Interviewer: What surface of the target does this binder cover?

Designer: A largely nonpolar patch on an SRPBCC family protein from Azospirillum, where a glycine-rich turn and strand, several loops and one face of a helix come together. The structures and binding effects described here may be plausible, but all are computed rather than measured.

Interviewer: Here is the target: MRKLFAATAALLLTAAPALAAPAKATKSTQVTESVRLSVPVDQVWPSVGPFCGLSDWHPAVEKCELRQDAKGQLRLITVKGGGVIEERLLSASDTQHRITYSILSSLLPVKDYTATLSATPSGKGTKLVWTARFTPNGASEAEAKKVISGIFTSGFDGLKQRLGAQ

And here is the starting design, a helical minibinder of 89 residues: SLRSFLRELRAVAREAGGLSPEEIVEFLEEIRSSGKSEEELRAYAREFYQKFLIQFPDAAPAILEILRREAASDPVLQRFYEVLERLLR

Computed backbone of the complex, before any changes:
């Protein structure tokens, strides 16, 4: 009786951490999208590397405004139909063709969001890779991933149209 | 009217692959039949944005205008539209 009660208490301690982590805490997840463009990186990066360059190629973007605060550079993205996405620039390299940023505020179903957009040579063209890591927030993991994936793929479609037309 | 509203949404959806006018109508009917608190309406408004606006950027302005007109004659949808509009500012 006393040993079973003590063993039950020990099982509660070991079971509670294991049971709580995956089901109740919404775990971090990842979305990766890629596209190949037929133009070289040096022709792609001038559109992609500038932090507000996406206003010229991403079809969801109505406008983009650069801001500076005590923590560095951020962009305010006005979305077509409404809503503002505030994003912090975390790092940028024009030689490695890579930008990394986080979301400070949005209506998107994410929190703790960090993303990287990078370009590498691929034959005579360019491979773009867009990766986000985040915790789903206010939606299921599948729904949150669908929203982020759709933003990335529609942005890549916009880049194809822009750079293919030039 | 619902018929006119659905017809307008179907016209928009012909240009926006994957957009379902029937899902939009079903969503709005749930609002009419469920909770009415401002907090609940804000949750519905975020979900509407995530499902029907951000994923369809070219259609989003038209969807909002169609909803605005339908909401003008429906007090429950008018409250929802006002909450949605404030979130989108």
């Amino acid at each position: 009786m006393r040993k079973l009660f003590a063993a039950t208490a020990a099982l509660l301690l070991t079971a509670a951490p294991a049971l709580a982590a995956p089901a109740k805490a919404t775990k971090s997840t990842q979305v990766t999208e890629s596209v190949r463009l037929s133009v070289p990186v040096d022709q792609v990066w001038p559109s992609v590397g500038p932090f507000c360059g996406l206003s010229d190629w991403h079809p969801a973007v109505e406008k983009c405004e650069l801001r500076q605060d005590a923590k560095g550079q951020l962009r305010l993205i006005t979305v077509k139909g409404g809503g503002v996405i505030e994003e912090r620039l975390l790092s940028a390299s024009d030689t490695q063709h890579r930008i990394t940023y986080s979301i400070l505020s949005s209506l998107l179903p994410v929190k703790d969001y960090t993303a990287t957009l990078s370009a590498t040579p691929s034959g005579k063209g360019t491979k773009l890779v867009w990766t986000a890591r985040f915790t789903p927030n206010g939606a299921s993991e599948a729904e949150a991933k669908k929203v982020i994936s759709g933003i990335f793929t529609s942005g890549f479609d916009g880049l194809k149209q822009r750079l293919g037309a030039q | 009217s619902l018929r006119s509203f659905l017809r307008e949404l179907r016209a928009v959806a012909r240009e926006a692959g994957g957009l379902s006018p029937e899902e939009i109508v079903e969503f709005l009917e749930e609002i009419r039949s469920s909770g009415k608190s401002e907090e609940e309406l804000r949750a519905y408004a975020r979900e509407f944005y995530q499902k029907f606006l951000i994923q369809f950027p070219d259609a989003a302005p038209a969807i909002l205008e169609i909803l605005r007109r339908e909401a003008a004659s429906d007090p429950v949808l008018q409250r929802f539209y006002e909450v949605l509009e404030r979130l989108l500012r």

How does the binder fare with Y49N/A60P/L88F?

Designer: It scores far below the start, and cannot be placed reliably on the target. Originally, Y49 in helix 3 rests on target L107, A60 in helix 4 grazes target K80 and G81, and L88 in helix 5 lies against target G82, its backbone hydrogen-bonded to that of G83. Losing a ring, putting proline in a helix or crowding the glycines could each be responsible.

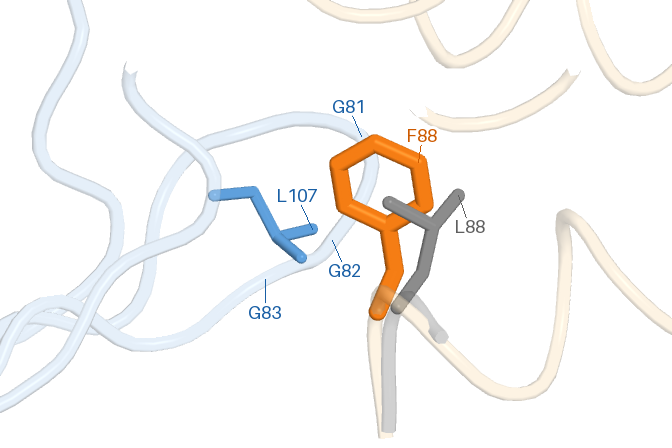
L88F, overlaid on the earlier pose near target G81, G82, G83 and L107, with the old side chain gray, the new one orange and target residues blue. Here and below, any dashes link polar atoms that lie close in one sampled model; a bond that most other predictions lack is treated as absent in the text.

Interviewer: What about K51Y, in helix 3?

Designer: That swap is predicted to diminish binding. The lysine only brushes target E143, whereas tyrosine settles against it and the binder shifts. A positive charge may suit that acidic neighbor better than a bulky ring.

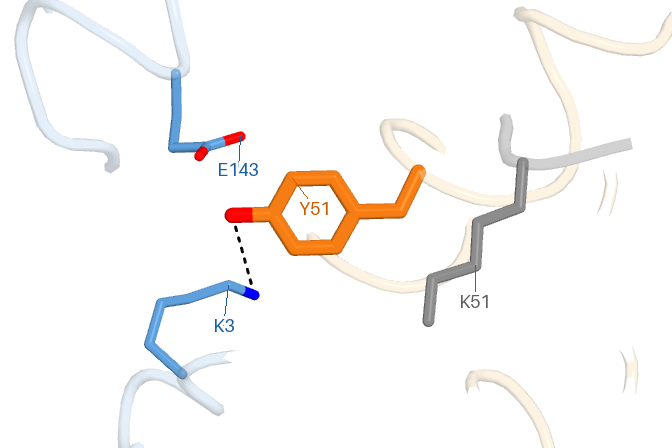
K51Y beside target E143.

Interviewer: And R46H/Q50A/P61L?

Designer: This design scores below the start. In helix 3, H46 keeps little of the arginine's contact with target L107. A50 gives up a hydrogen bond to that residue's backbone and contact with target P109, merely grazing V147. The binder moves, and L61 in helix 4 leans more fully on target G81. The losses around L107 are a likely cause, though no swap is isolated.

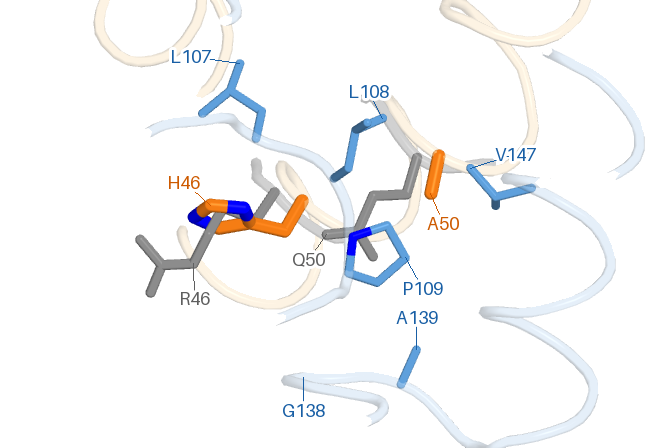
Q50A and R46H near target L107, P109 and V147.

Interviewer: What does I54M do, in the loop after helix 3?

Designer: It is predicted to diminish binding sharply. Isoleucine nestles against target V79 and I151, while methionine leaves no dependable bound arrangement. Both are nonpolar, so this spot probably needs the compact, branched shape.

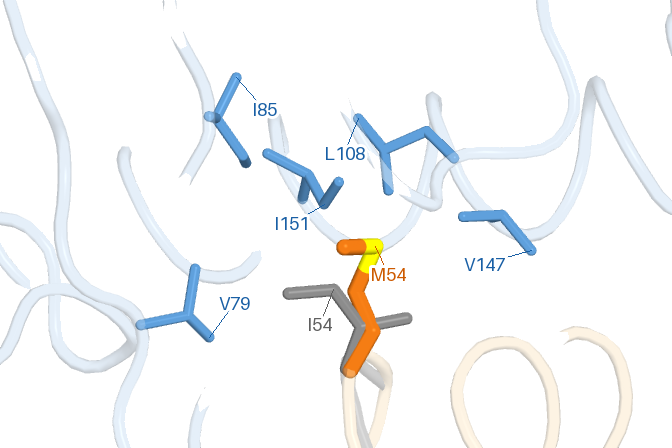
I54M, overlaid on the earlier pose among target V79, L108, V147 and I151.

Interviewer: How about P57A/D58E/L64F?

Designer: It scores about level with the start, which stays the best design so far. In the binder's loop, A57 keeps contact with target A60 but loses P59, and E58 touches P59 in place of the aspartate's salt bridge to target K80. In helix 4, F64 loses contact with target G81. Binder Y49 gains a hydrogen bond to the backbone of target G82, so gains and losses may cancel.

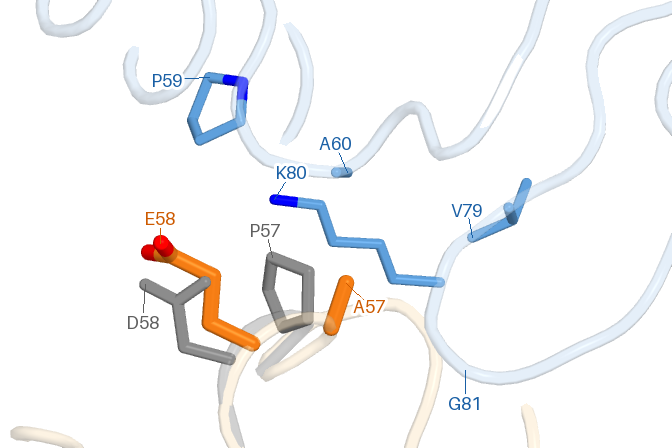
P57A and D58E near target P59, A60 and K80, with the old binder overlaid on the new pose.

Interviewer: And L64V alone?

Designer: It scores above the start and becomes the best design so far. Leucine lies against target G81, which the shorter valine hardly reaches. The binder repositions, bringing its P61 against target K80, while its D58 loses the salt bridge to that lysine. A smaller side chain may let helix 4 settle more comfortably, though the contacts give no clear explanation.

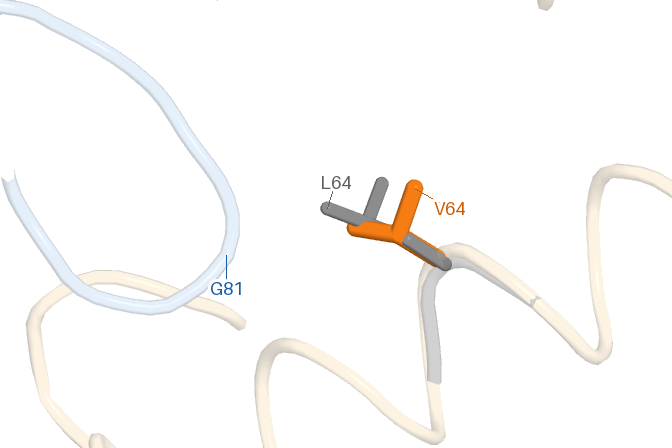
L64V beside target G81, with the old binder overlaid on the new pose.

Interviewer: With V64 carried forward, what does R14E do?

Designer: Predicted binding is essentially unchanged. Neither residue makes lasting contact with the target from this helix 1 position, which may be why reversing the charge matters so little.

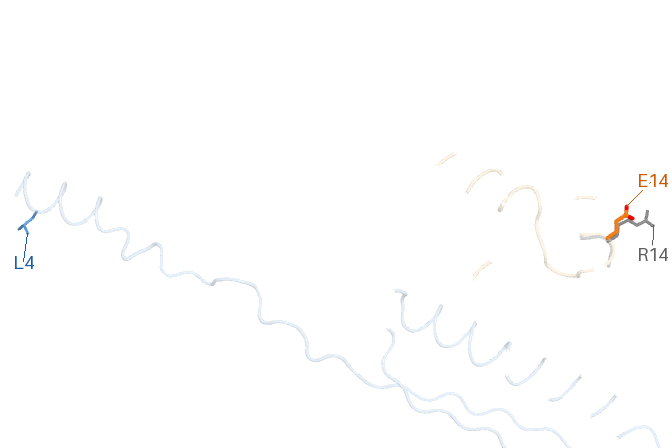
R14E, shown with target L4.

Interviewer: What happens with L88M?

Designer: It scores on a par with the best design so far and is not kept. Methionine preserves the contact with target G82 and the backbone hydrogen bond to G83, and also lies against G83. The binder shifts, and its Y49 hydrogen-bonds to the backbone of target G82, but these additions bring no evident benefit.

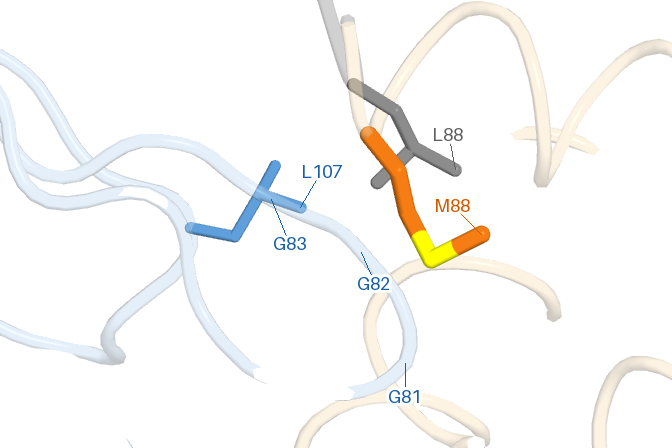
L88M beside target G82 and G83.

Interviewer: And R14L?

Designer: There is no appreciable change in predicted binding. Leucine, like arginine and glutamate here, forms no persistent target contact, so the position seems indifferent to charge.

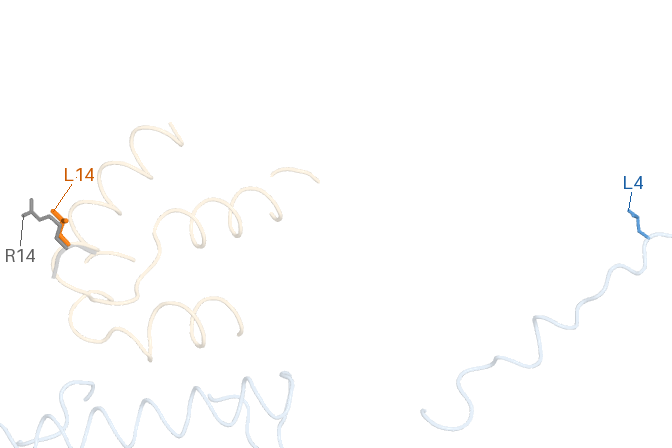
R14L, shown with target L4.

Interviewer: Back in the loop, how does P57D fare?

Designer: It scores far below the best design so far. Proline rests on target P59 and A60. Aspartate keeps the first contact and hydrogen-bonds to the backbone of A60. As the binder moves, its Y49 bonds to the backbone of target G82 and its D58 regains the salt bridge to target K80. Those gains don't explain the drop; perhaps stripping water from a charge beside a nonpolar surface costs more than they return.

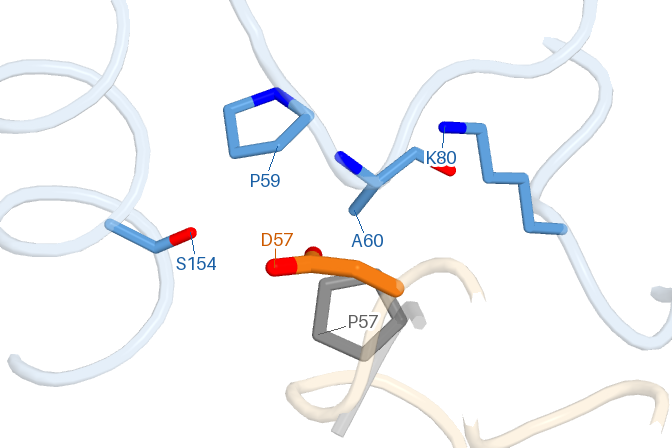
P57D near target P59, A60, K80 and S154.

Interviewer: What about E40A, in helix 3?

Designer: Predicted binding holds steady. Neither glutamate nor alanine consistently touches the target, so there seems little to gain or lose.

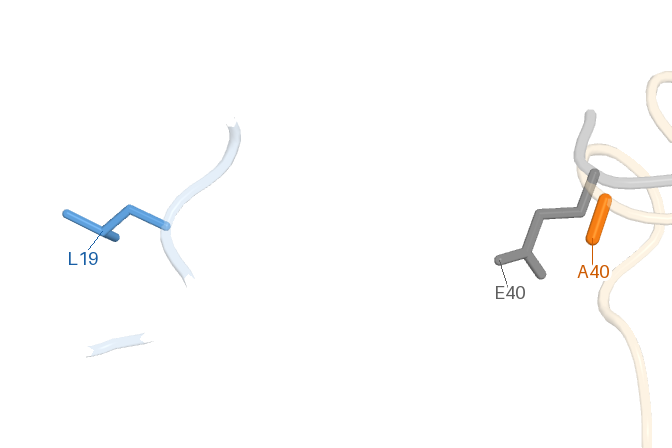
E40A, shown with target L19.

Interviewer: And Q55W, in the loop?

Designer: That is predicted to diminish binding greatly. In the best design so far, glutamine just skims target K146 and V147. With tryptophan, the binder has no trustworthy placement, suggesting too little room for a large ring against the target's helix.

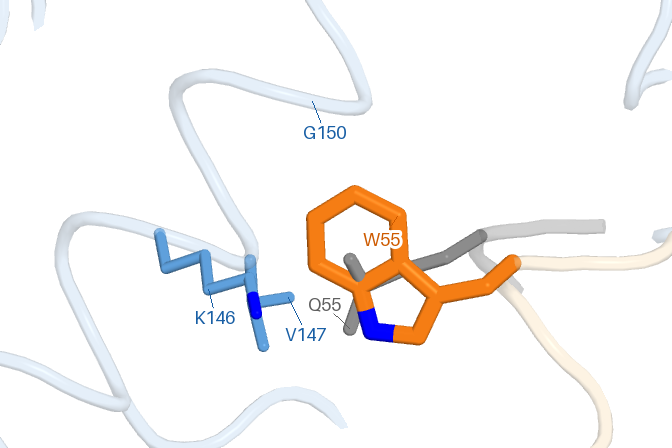
Q55W near target K146, V147 and G150.

Interviewer: How does P57F fare?

Designer: It is predicted to boost binding, and joins V64 in the best design so far. Phenylalanine keeps proline's contacts with target P59 and A60 and extends to K80 and S154. Elsewhere, binder R46 settles on target L107, binder Q55 settles on target V147, and the salt bridge from binder D58 to target K80 returns. Given that alanine is tolerated alongside other swaps and aspartate fares badly, this patch seems to prefer nonpolar residues and reward wider coverage.

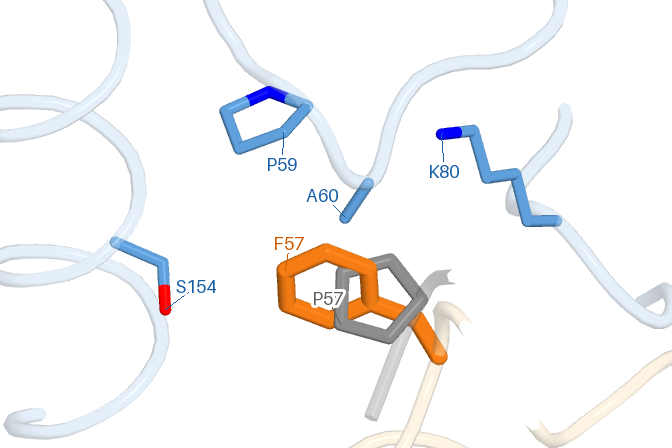
P57F near target P59, A60, K80 and S154.

Interviewer: On that design, what does R46I do?

Designer: It scores about the same, so R46 stays. Isoleucine only grazes target L107, where arginine lies firmly against it, which suggests this contact alone contributes little.

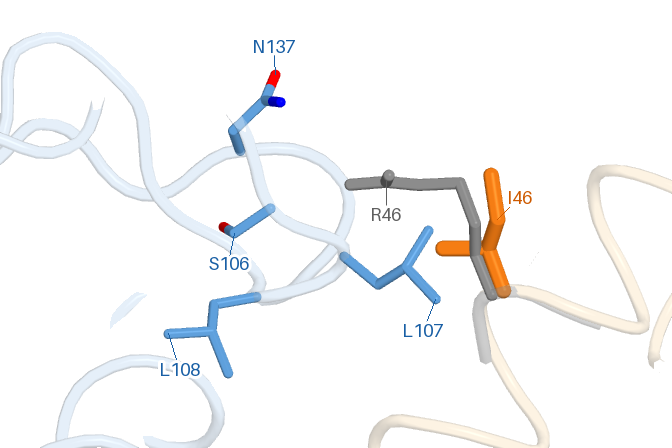
R46I near target S106, L107 and L108.

Interviewer: What about G17P/Y49W/L88M?

Designer: This combination scores above the best design so far, and all three swaps carry forward. Where tyrosine rests only on target L107, W49 spans V79, L107 and L108 and hydrogen-bonds to the backbone of G82. Tryptophan's broad ring and NH group suit nonpolar side chains next to exposed backbone. M88 adds contact with target G83 and keeps the backbone bond, while loop position 17 has no steady target contact either way. Since L88M alone was neutral on an earlier design, W49 is the likeliest contributor, but no design isolates it.

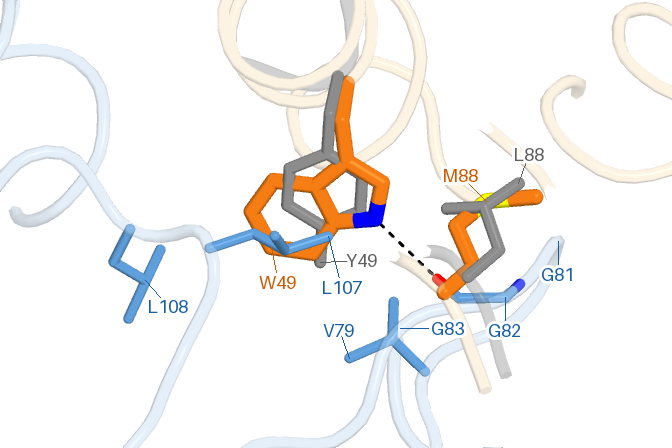
Y49W and L88M near target V79, G82, G83, L107 and L108.

Interviewer: And Q50W?

Designer: It scores level with the best design so far and is not adopted. Tryptophan loses glutamine's hydrogen bond to the backbone of target L107, keeps contact with P109 and reaches A139, E143 and V147. Binder R46 now bonds to that backbone instead, and binder W49 gains contact with target G83. The new contacts may simply offset what is lost.

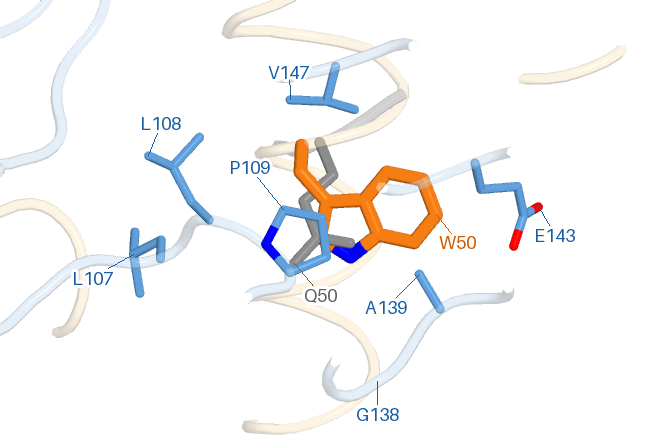
Q50W near target L107, P109, A139, E143 and V147.

Interviewer: Which design comes out best overall?

Designer: The one carrying G17P/Y49W/P57F/L64V/L88M. It scores far above the start, and its interface is predicted with confidence. Its sequence is: SLRSFLRELRAVAREAPGLSPEEIVEFLEEIRSSGKSEEELRAYAREFWQKFLIQFFDAAPAIVEILRREAASDPVLQRFYEVLERLMR

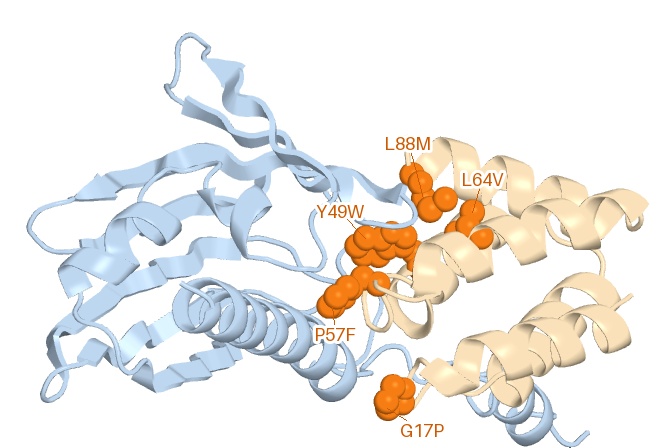
The whole final complex, with the target pale blue, the binder pale orange and side chains that differ from the start as orange spheres.

Interviewer: So what does this target want from a binder?

Designer: The predictions favor well-fitted nonpolar side chains at three binder positions: a broad aromatic such as W49 over target V79, L107 and L108, the branched I54 against target V79 and I151, and F57 across target P59, A60 and S154. Binder L87 adds cover on target L107. Either leucine or methionine suits binder position 88, whose backbone pairs with target G83.

Around these, the favored design has Q50 bonding to the backbone of target L107, though tryptophan does about as well there. In helix 4, it has P61 against target K80 and G81, with a small valine at 64. The salt bridge from binder D58 to target K80 comes and goes without tracking the outcomes, and binder positions 14, 40 and 46 tolerate the single swaps tried.

The predictions argue against aspartate at binder position 57, methionine at 54, tryptophan at 55 and tyrosine at 51, as well as the combinations Y49N/A60P/L88F and R46H/Q50A/P61L. On this surface, they favor matching shape and nonpolar character over simply adding contacts.